Q: What surface does this antibody Fv cover on its target, a bacterial fluoroacetyl-CoA-specific thioesterase-like domain-containing protein?

Target: MEKPTEYTLTWEVTDEMTAKRIGSAGSKILSTPNMVALMEGAALELAKAYLDEGMTTVGAEIHCRHLAPTPVGMKVSATARLRSIERRKMWFDLEVFDEKGKCGEGSHLRIMVTPKGIQDKAGQ

Starting binder: VH: QITLKESGPTLVKPTQTLTLTCTVSGFSGKVPELHWIRQPPGKALEWLGVILLLGDTRYNAAFMSRLTITKDNSKNQVVLTMNNMDPVDTATYYCARYVYGPIDKHYWGQGTLVTVSS VL: DIQMTQSPSSLSASVGDRVTITCKASQDVLDELAWYQQKPGKAPKLLIYDATNRATGVPDRFSGSGYGTDFTFTISSLQPEDIATYFCQQLHSTPYTFGQGTKLEIK

Predicted structure:
Amino acid sequence: MEKPTEYTLTWEVTDEMTAKRIGSAGSKILSTPNMVALMEGAALELAKAYLDEGMTTVGAEIHCRHLAPTPVGMKVSATARLRSIERRKMWFDLEVFDEKGKCGEGSHLRIMVTPKGIQDKAGQ
Amino acid sequence: QITLKESGPTLVKPTQTLTLTCTVSGFSGKVPELHWIRQPPGKALEWLGVILLLGDTRYNAAFMSRLTITKDNSKNQVVLTMNNMDPVDTATYYCARYVYGPIDKHYWGQGTLVTVSS
Amino acid sequence: DIQMTQSPSSLSASVGDRVTITCKASQDVLDELAWYQQKPGKAPKLLIYDATNRATGVPDRFSGSGYGTDFTFTISSLQPEDIATYFCQQLHSTPYTFGQGTKLEIK
């Protein structure tokens, strides 16, 4: 089977995902930090198809343009598309859609690592 | 398991185009990341370029104007094409696969000596 | 391009000696540096990856250290079979340049 080059992760927007949780008054819409989390989640899942046993990935860079509001109760989906793999670097293109259309876009870099490699960098 | 074999001409005249093929075995799916590296007799290794899993290429700028790397996933082959060969291009040419996992592994072909002379 | 300057160019040592080879990168390459052994007529063999990790089957006498621009490769106790040329390669950014090599001989 060919490895997938895209993956879509879908959430329903909840109250905990709004700007209200981060201090913005009166907003019942998906916050930018939670859009970023959805984007990273999609890329994380796609990356798994390219990992040997005992490997994971860590996020190193993410760019997000939040283009339109998504209200609580609406479904929102991030699609990650694999742009390139070079050495340990995996680049992704991200698009985010809700039931009204495109609401976000961006790019993301994930680095293939081992659990030992993560601990070594963290303990330095 | 994973093996690499370079094939192509061993003698090329100046100005001619060199075409070398690297045949890769021991995997399934798309031909993975594969590097071309050369070594002039008695000299250091020179990195020429790489073709990535999804088909993108990166070239050493010193060779970029005359170098093309392509692949054919159906034949498990990666092809190096280098135009306008010169006697200074005489070298052993290697293809190499770098595998990045819990422990890294590098697989190299045996190399093929290409002599450029009139 | 990132230049890799390797020293010494050649080295002669006795069996049992501690051998040290250095590689200096012209720019920060983090830990993305490999060390290779190359015997005459053969392709290079990976010894050390990511500056410090031994590849499969590489004896404990081979080690690497460094981060950033300054890297060291060490053979703790030289053996007769270690006669070879040793190269570093940075794998941080293309072109993935090699050092010029260090020819190691036994006295």
């Amino acid at each position: 089977m060919e490895k997938p080059t895209e993956y879509t992760l879908t959430w329903e927007v909840t109250d905990e995902m709004t700007a209200k949780r981060i201090g913005s008054a009166g907003s019942k819409i998906l916050s930018t930090p939670n859009m970023v989390a959805l984007m990273e989640g999609a890329a994380l899942e796609l990356a798994k198809a390219y990992l040997d046993e005992g490997m994971t990935t860590v996020g190193a860079e993410i760019h997000c343009r939040h283009l339109a509001p998504t209200p609580v109760g609406m479904k929102v989906s991030a699609t990650a598309r694999l742009r390139s793999i070079e050495r340990r670097k995996m680049w992704f293109d991200l698009e985010v859609f809700d039931e009204k259309g495109k609401c976000g876009e961006g790019s993301h870099l994930r680095i293939m690592v081992t659990p030992k490699g993560i601990q070594d960098k963290a303990g330095q | 398991q994973i093996t690499l074999k370079e094939s192509g001409p061993t003698l090329v005249k100046p100005t001619q185009t060199l075409t070398l093929t690297c045949t890769v075995s021991g995997f399934s799916g798309k031909v993975p990341e594969l590097h071309w590296i050369r070594q002039p007799p008695g000299k250091a290794l020179e990195w020429l370029g790489v073709i990535l899993l999804l088909g993108d290429t990166r070239y050493n700028a010193a060779f970029m104007s005359r170098l093309t790397i392509t692949k054919d996933n159906s034949k498990n082959q990666v092809v190096l094409t280098m135009n306008n060969m010169d006697p200074v291009d005489t070298a052993t040419y290697y293809c190499a696969r770098y595998v990045y996992g819990p422990i890294d592994k590098h697989y190299w072909g045996q190399g093929t000596l290409v002599t450029v002379s009139s | 391009d990132i230049q890799m300057t390797q020293s010494p160019s050649s080295l002669s040592a006795s069996v049992g000696d501690r051998v040290t080879i250095t590689c200096k990168a012209s720019q920060d390459v983090l830990d993305e540096l490999a060390w290779y052994q190359q015997k005459p007529g053969k392709a290079p063999k990976l010894l050390i990856y990511d500056a410090t990790n031994r590849a499969t089957g590489v004896p404990d006498r081979f080690s690497g250290s460094g981060y950033g621009t300054d890297f060291t490769f060490t053979i703790s106790s030289l053996q007769p079979e270690d006669i070879a040329t040793y190269f570093c390669q940075q794998l941080h950014s293309t072109p993935y340049t090699f050092g010029q090599g260090t020819k190691l001989e036994i006295k």

A: A strand and loop spanning target Leu82 to Arg88, plus neighboring patches. Numbering is sequential along each chain; binder residues are marked heavy or light, and all others are the target's. All structures and binding effects here are computed predictions, not laboratory measurements.

Q: Heavy Leu34 has no stable contact, and heavy Leu53 rests against Tyr50. If heavy p.Leu34Asp/p.Leu53Ala were made, would binding suffer?

A: No, predicted binding improves, and this becomes the working design. Neither new residue makes steady contact, but heavy Lys30 now reaches Lys3, Tyr50 and the Leu51 backbone, suggesting that the loops resettle.

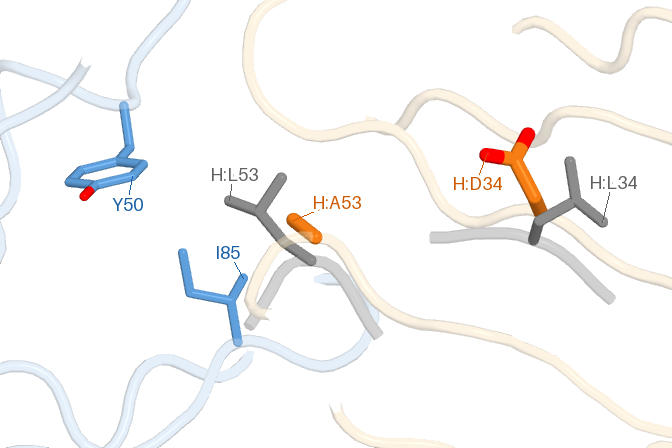
Heavy p.Leu34Asp/p.Leu53Ala, with old side chains gray, new ones orange, and target Tyr50 and Ile85 blue. These views use one predicted model apiece and draw its polar contacts as dashes; the text goes by what most predictions agree on, which may be fewer bonds.

Q: Heavy Lys105 lacks a lasting contact. What would you anticipate from heavy p.Lys105Glu?

A: Essentially no predicted change, so it is not kept. The glutamate finds no partner either, and heavy Lys30 loses its new contacts at no apparent cost.

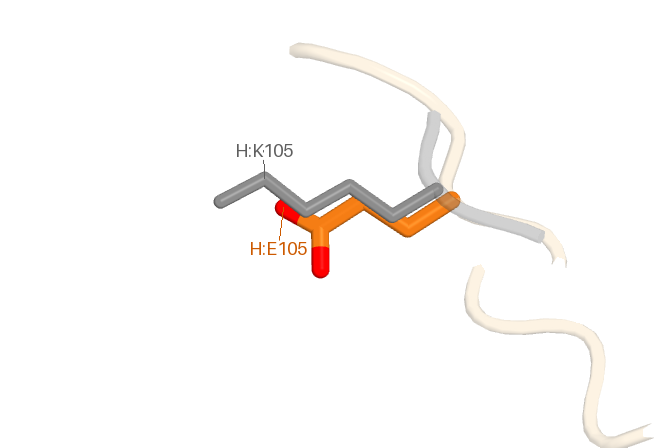
Heavy p.Lys105Glu, with no target residue nearby.

Q: Heavy Lys30 touches Lys3, Tyr50 and Leu51; heavy Leu54 covers Leu82, Ser84 and Ile85; light Tyr96 hydrogen-bonds to Glu86. After heavy p.Lys30His/p.Leu54Asp with light p.Tyr96Thr, how well does the mutant bind?

A: Probably far less well, and no reliable pose emerges. Charge on a hydrophobic patch or a lost hydrogen bond could be responsible.

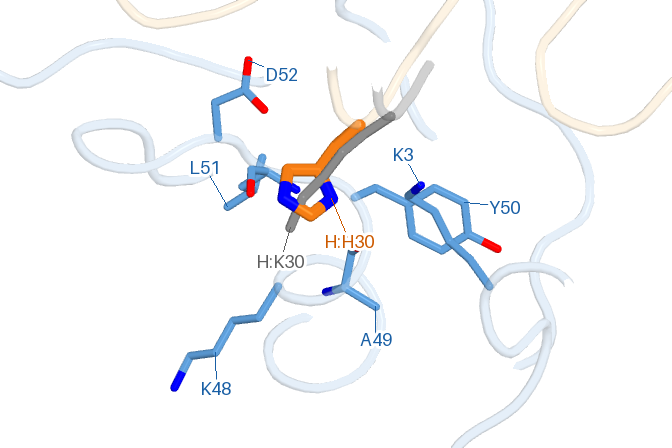
Heavy p.Lys30His near target Lys3, Tyr50 and Leu51.

Q: Heavy Glu33 hydrogen-bonds to the Arg87 backbone. Should we expect heavy p.Glu33Asp to improve the binder?

A: No, expect a decline. The bond survives, while heavy Lys30 trades Lys3 and Tyr50 for Asp52. The shorter acid may pull its loop out of place.

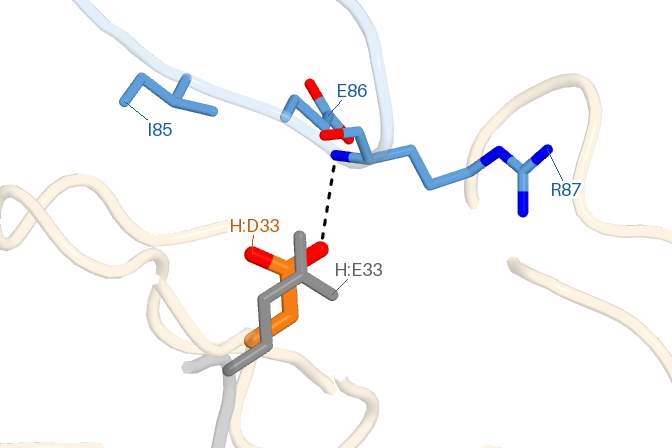
Heavy p.Glu33Asp beside target Glu86 and Arg87.

Q: Heavy Glu33 holds that backbone, heavy Asp56 grazes Ser84, and light Thr94 grazes Glu86. Does heavy p.Glu33Arg/p.Asp56Thr with light p.Thr94Asp compromise binding?

A: Yes, severely in the prediction, which leaves the pose uncertain. Repulsion is plausible, with arginine introduced near Arg87 and aspartate near Glu86.

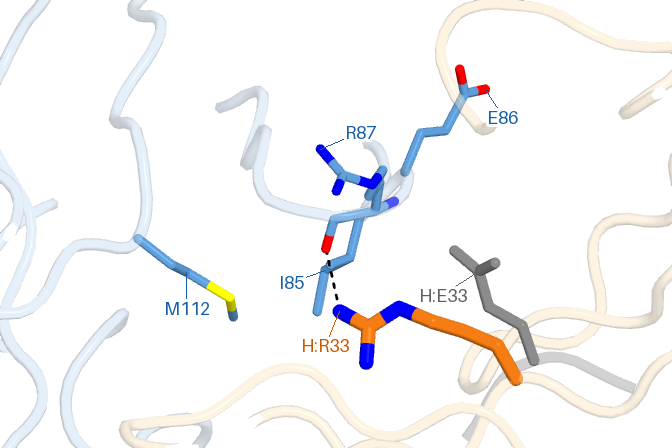
Heavy p.Glu33Arg beside target Glu86 and Arg87.

Q: Light Leu30 and light Ser93 make no steady contacts. If light p.Leu30Ser/p.Ser93Lys were made, would binding suffer?

A: No, it is expected to hold steady, and the working design stays. Neither replacement engages the target, which probably explains the tolerance.

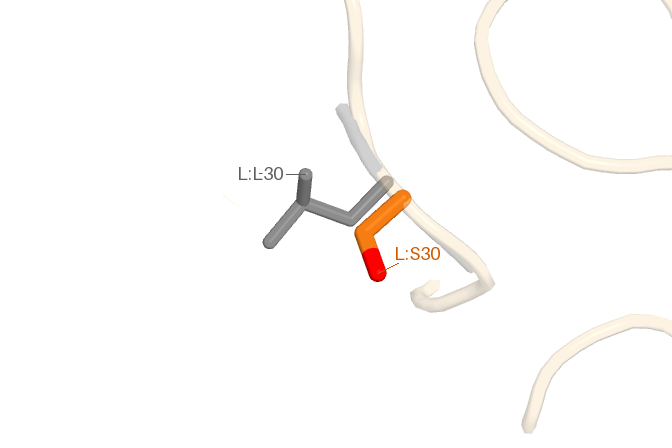
Light p.Leu30Ser, with no target residue nearby.

Q: Heavy Lys30 lies against Lys3, Tyr50 and Leu51, while heavy Gly101 skims Asp52, Met55 and Arg88. What would you anticipate from heavy p.Lys30Tyr/p.Gly101Phe?

A: A predicted decline. The phenylalanine reaches a patch including Met55 and Met112, but the tyrosine only brushes Asp52, which heavy Pro102 releases. The added bulk may displace useful contacts.

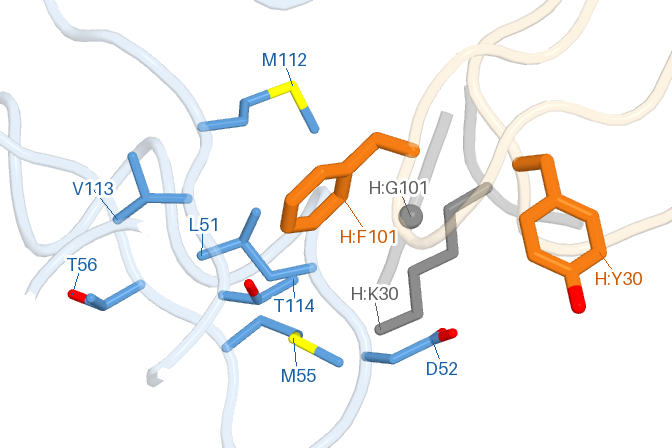
Heavy p.Lys30Tyr/p.Gly101Phe with target Asp52, Met55 and Met112.

Q: Heavy Leu52 touches Glu86, heavy Gly101 skims the surface, and light Asp50 forms salt bridges with Arg87 and Arg88. After heavy p.Leu52His/p.Gly101Ile with light p.Asp50Trp, how well does it bind?

A: Probably much less well. Histidine keeps Glu86, isoleucine meets Met55, Arg88 and Met112, and tryptophan lies against Arg88 and Lys121. This packing seemingly cannot replace the charge pairing.

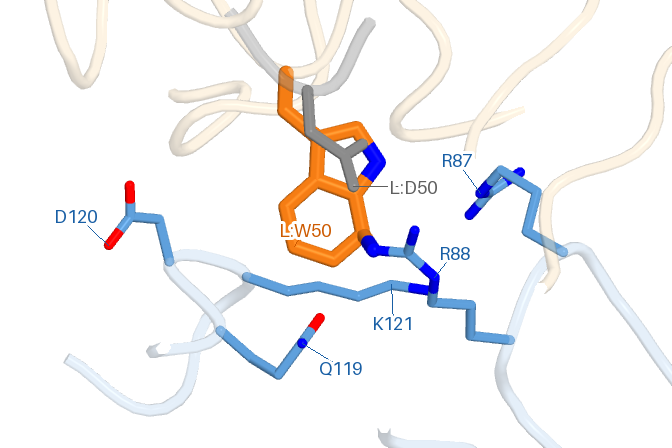
Light p.Asp50Trp with target Arg87, Arg88 and Lys121.

Q: Heavy Leu52 touches Glu86, and light Asp31 currently has no steady partner. Should we expect improvement from heavy p.Leu52Ile with light p.Asp31Glu?

A: No, expect weaker binding. Isoleucine retains Glu86 and glutamate pairs with Lys121, but heavy Leu54 loses Ile85. Branching close to the backbone may disturb that heavy loop.

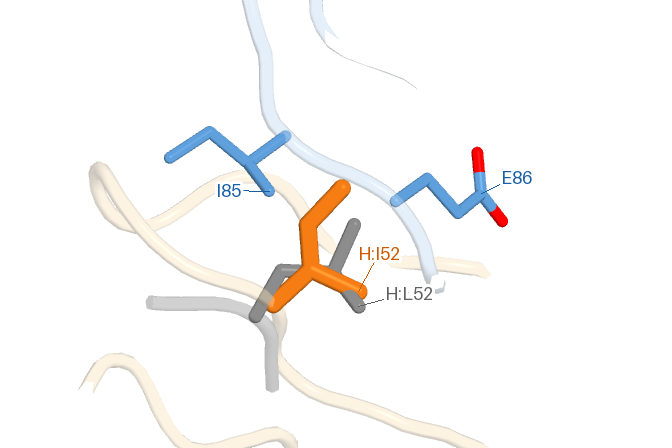
Heavy p.Leu52Ile beside target Ile85 and Glu86.

Q: Heavy Leu54 covers the Leu82 patch, light Asp50 pairs with both arginines, and light Leu91 holds Arg87 through packing and a backbone hydrogen bond. Does heavy p.Leu54Ile with light p.Asp50Tyr/p.Leu91Trp compromise binding?

A: Yes, the predicted loss is large. Isoleucine keeps only Leu82, tyrosine hardly reaches Arg88, and tryptophan touches Arg87 without the bond. A loosened grip on the arginines likely contributes.

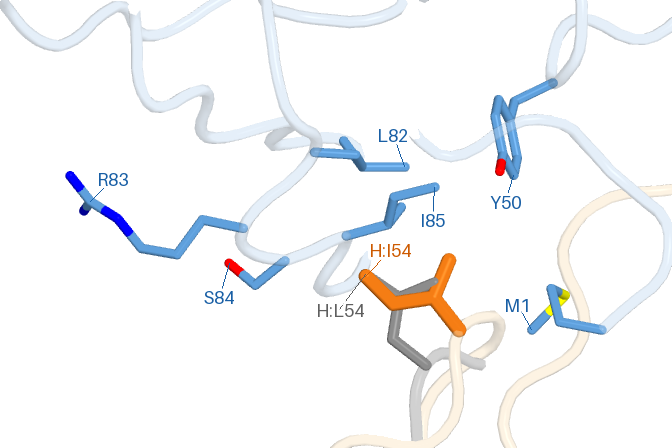
Heavy p.Leu54Ile with target Leu82, Ser84 and Ile85.

Q: Heavy Pro32 has no stable contact. If heavy p.Pro32Gln were made, would binding suffer?

A: No, modelled binding improves, making this the working design. Glutamine has no steady partner either, but heavy Val31 gains Met112 and heavy Glu33 settles against Arg87. Removing proline's constraint may let these neighbors fit better.

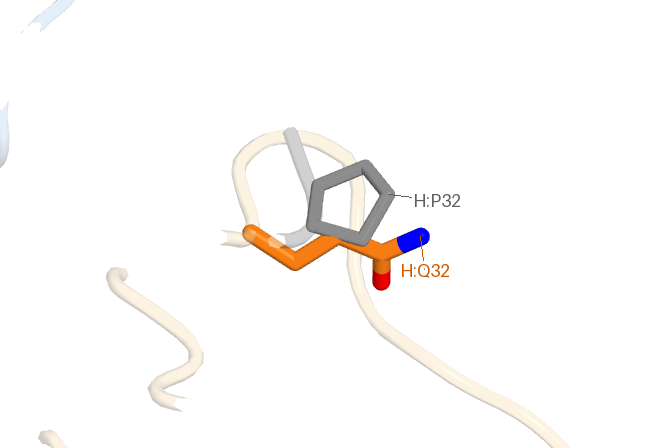
Heavy p.Pro32Gln, with no target residue nearby.

Q: Heavy Val31 contacts Tyr50 and Met112, heavy Pro102 contacts Asp52 and Met55, and light His92 grazes Lys89. What would you anticipate from heavy p.Val31Glu/p.Pro102Lys with light p.His92Trp?

A: A steep predicted decline. The pose shifts: glutamate meets Lys3 and Tyr50, lysine merely brushes Asp52, tryptophan engages Lys89, and heavy Asp104 loses its Arg88 salt bridge. Charges probably suit the methionine surfaces poorly.

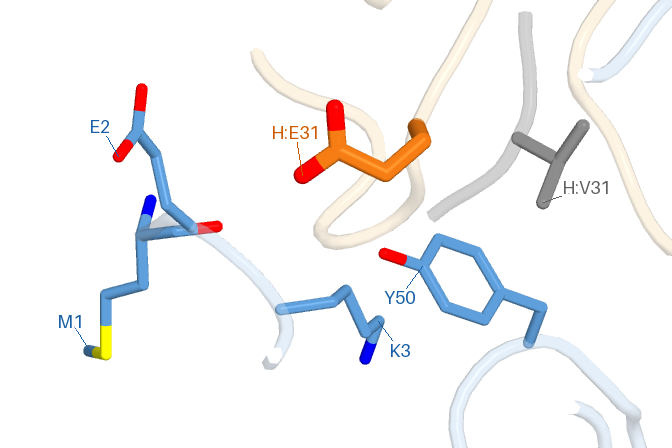
Heavy p.Val31Glu near target Lys3 and Tyr50, with the old binder overlaid on the new pose.

Q: Heavy Ile103, heavy Lys105 and light Asn53 lack steady contacts. Should we expect improvement from heavy p.Ile103Glu/p.Lys105Glu with light p.Asn53Thr?

A: Yes, improvement is expected, and this mutant is carried forward. Of the three, only heavy Glu103 even grazes the target, at Arg88. Heavy Tyr100 gains a hydrogen bond to Arg87 and heavy Lys30 pairs with Asp52, although light Asp50 loses its bridge to Arg88. Extra negative charge may suit this basic loop, but heavy p.Lys105Glu alone is neutral in the earlier design.

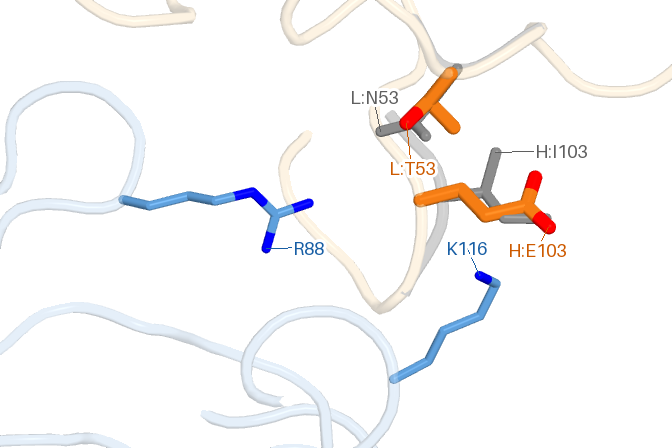
Heavy p.Ile103Glu and light p.Asn53Thr with target Arg88 and Lys116.

Q: Heavy Leu52 touches Glu86, while heavy Tyr100 and light Leu91 both hydrogen-bond to Arg87. Does heavy p.Leu52Ile/p.Tyr100Phe with light p.Leu91Ile compromise binding?

A: Yes, predicted binding weakens. Both isoleucines preserve their contacts, and phenylalanine still lies against the arginines but cannot make the bond. Heavy Asp56 and heavy Arg58 also lose hydrogen bonds to Ser84, so the missing hydroxyl may be only part of the cause.

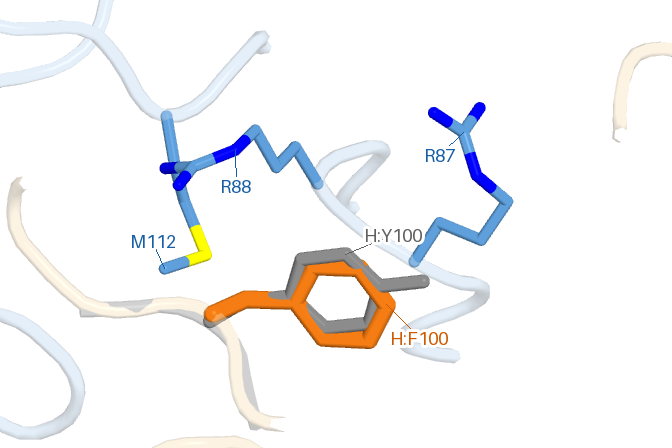
Heavy p.Tyr100Phe with target Arg87, Arg88 and Met112.

Q: Which design comes out best overall?

A: The one combining heavy p.Pro32Gln/p.Leu34Asp/p.Leu53Ala/p.Ile103Glu/p.Lys105Glu with light p.Asn53Thr. It has a confidently modelled interface and is predicted to bind far better than the start.

Its sequence: VH: QITLKESGPTLVKPTQTLTLTCTVSGFSGKVQEDHWIRQPPGKALEWLGVILALGDTRYNAAFMSRLTITKDNSKNQVVLTMNNMDPVDTATYYCARYVYGPEDEHYWGQGTLVTVSS VL: DIQMTQSPSSLSASVGDRVTITCKASQDVLDELAWYQQKPGKAPKLLIYDATTRATGVPDRFSGSGYGTDFTFTISSLQPEDIATYFCQQLHSTPYTFGQGTKLEIK

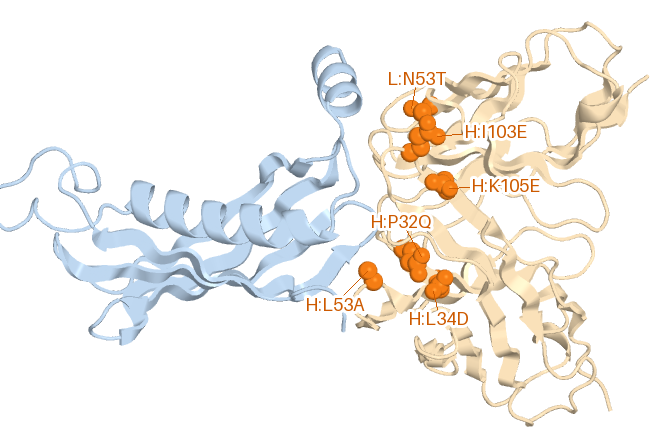
The whole final complex, with the target pale blue, the binder pale orange and changed side chains as orange spheres.

Q: What does this target want from a binder?

A: The predictions favor acids around Arg87, Arg88 and Lys89: light Glu32, light Asp50, heavy Asp104 and heavy Glu33, where glutamate outdoes aspartate. Heavy Tyr100 and light Leu91 add packing and hydrogen bonds to Arg87, while heavy Arg58 and light Tyr96 hold Glu86. Nonpolar side chains suit the flanks, with heavy Leu54 on Leu82 and Ile85, heavy Val31 on Tyr50 and Met112, and heavy Pro102 on Met55.

The predicted gains come from adjusting residues around this core. Although mostly judged from combined substitutions, the things to avoid are charges on those nonpolar patches, aromatics replacing light Asp50, bulk at heavy Gly101, and isoleucine replacing heavy Leu52.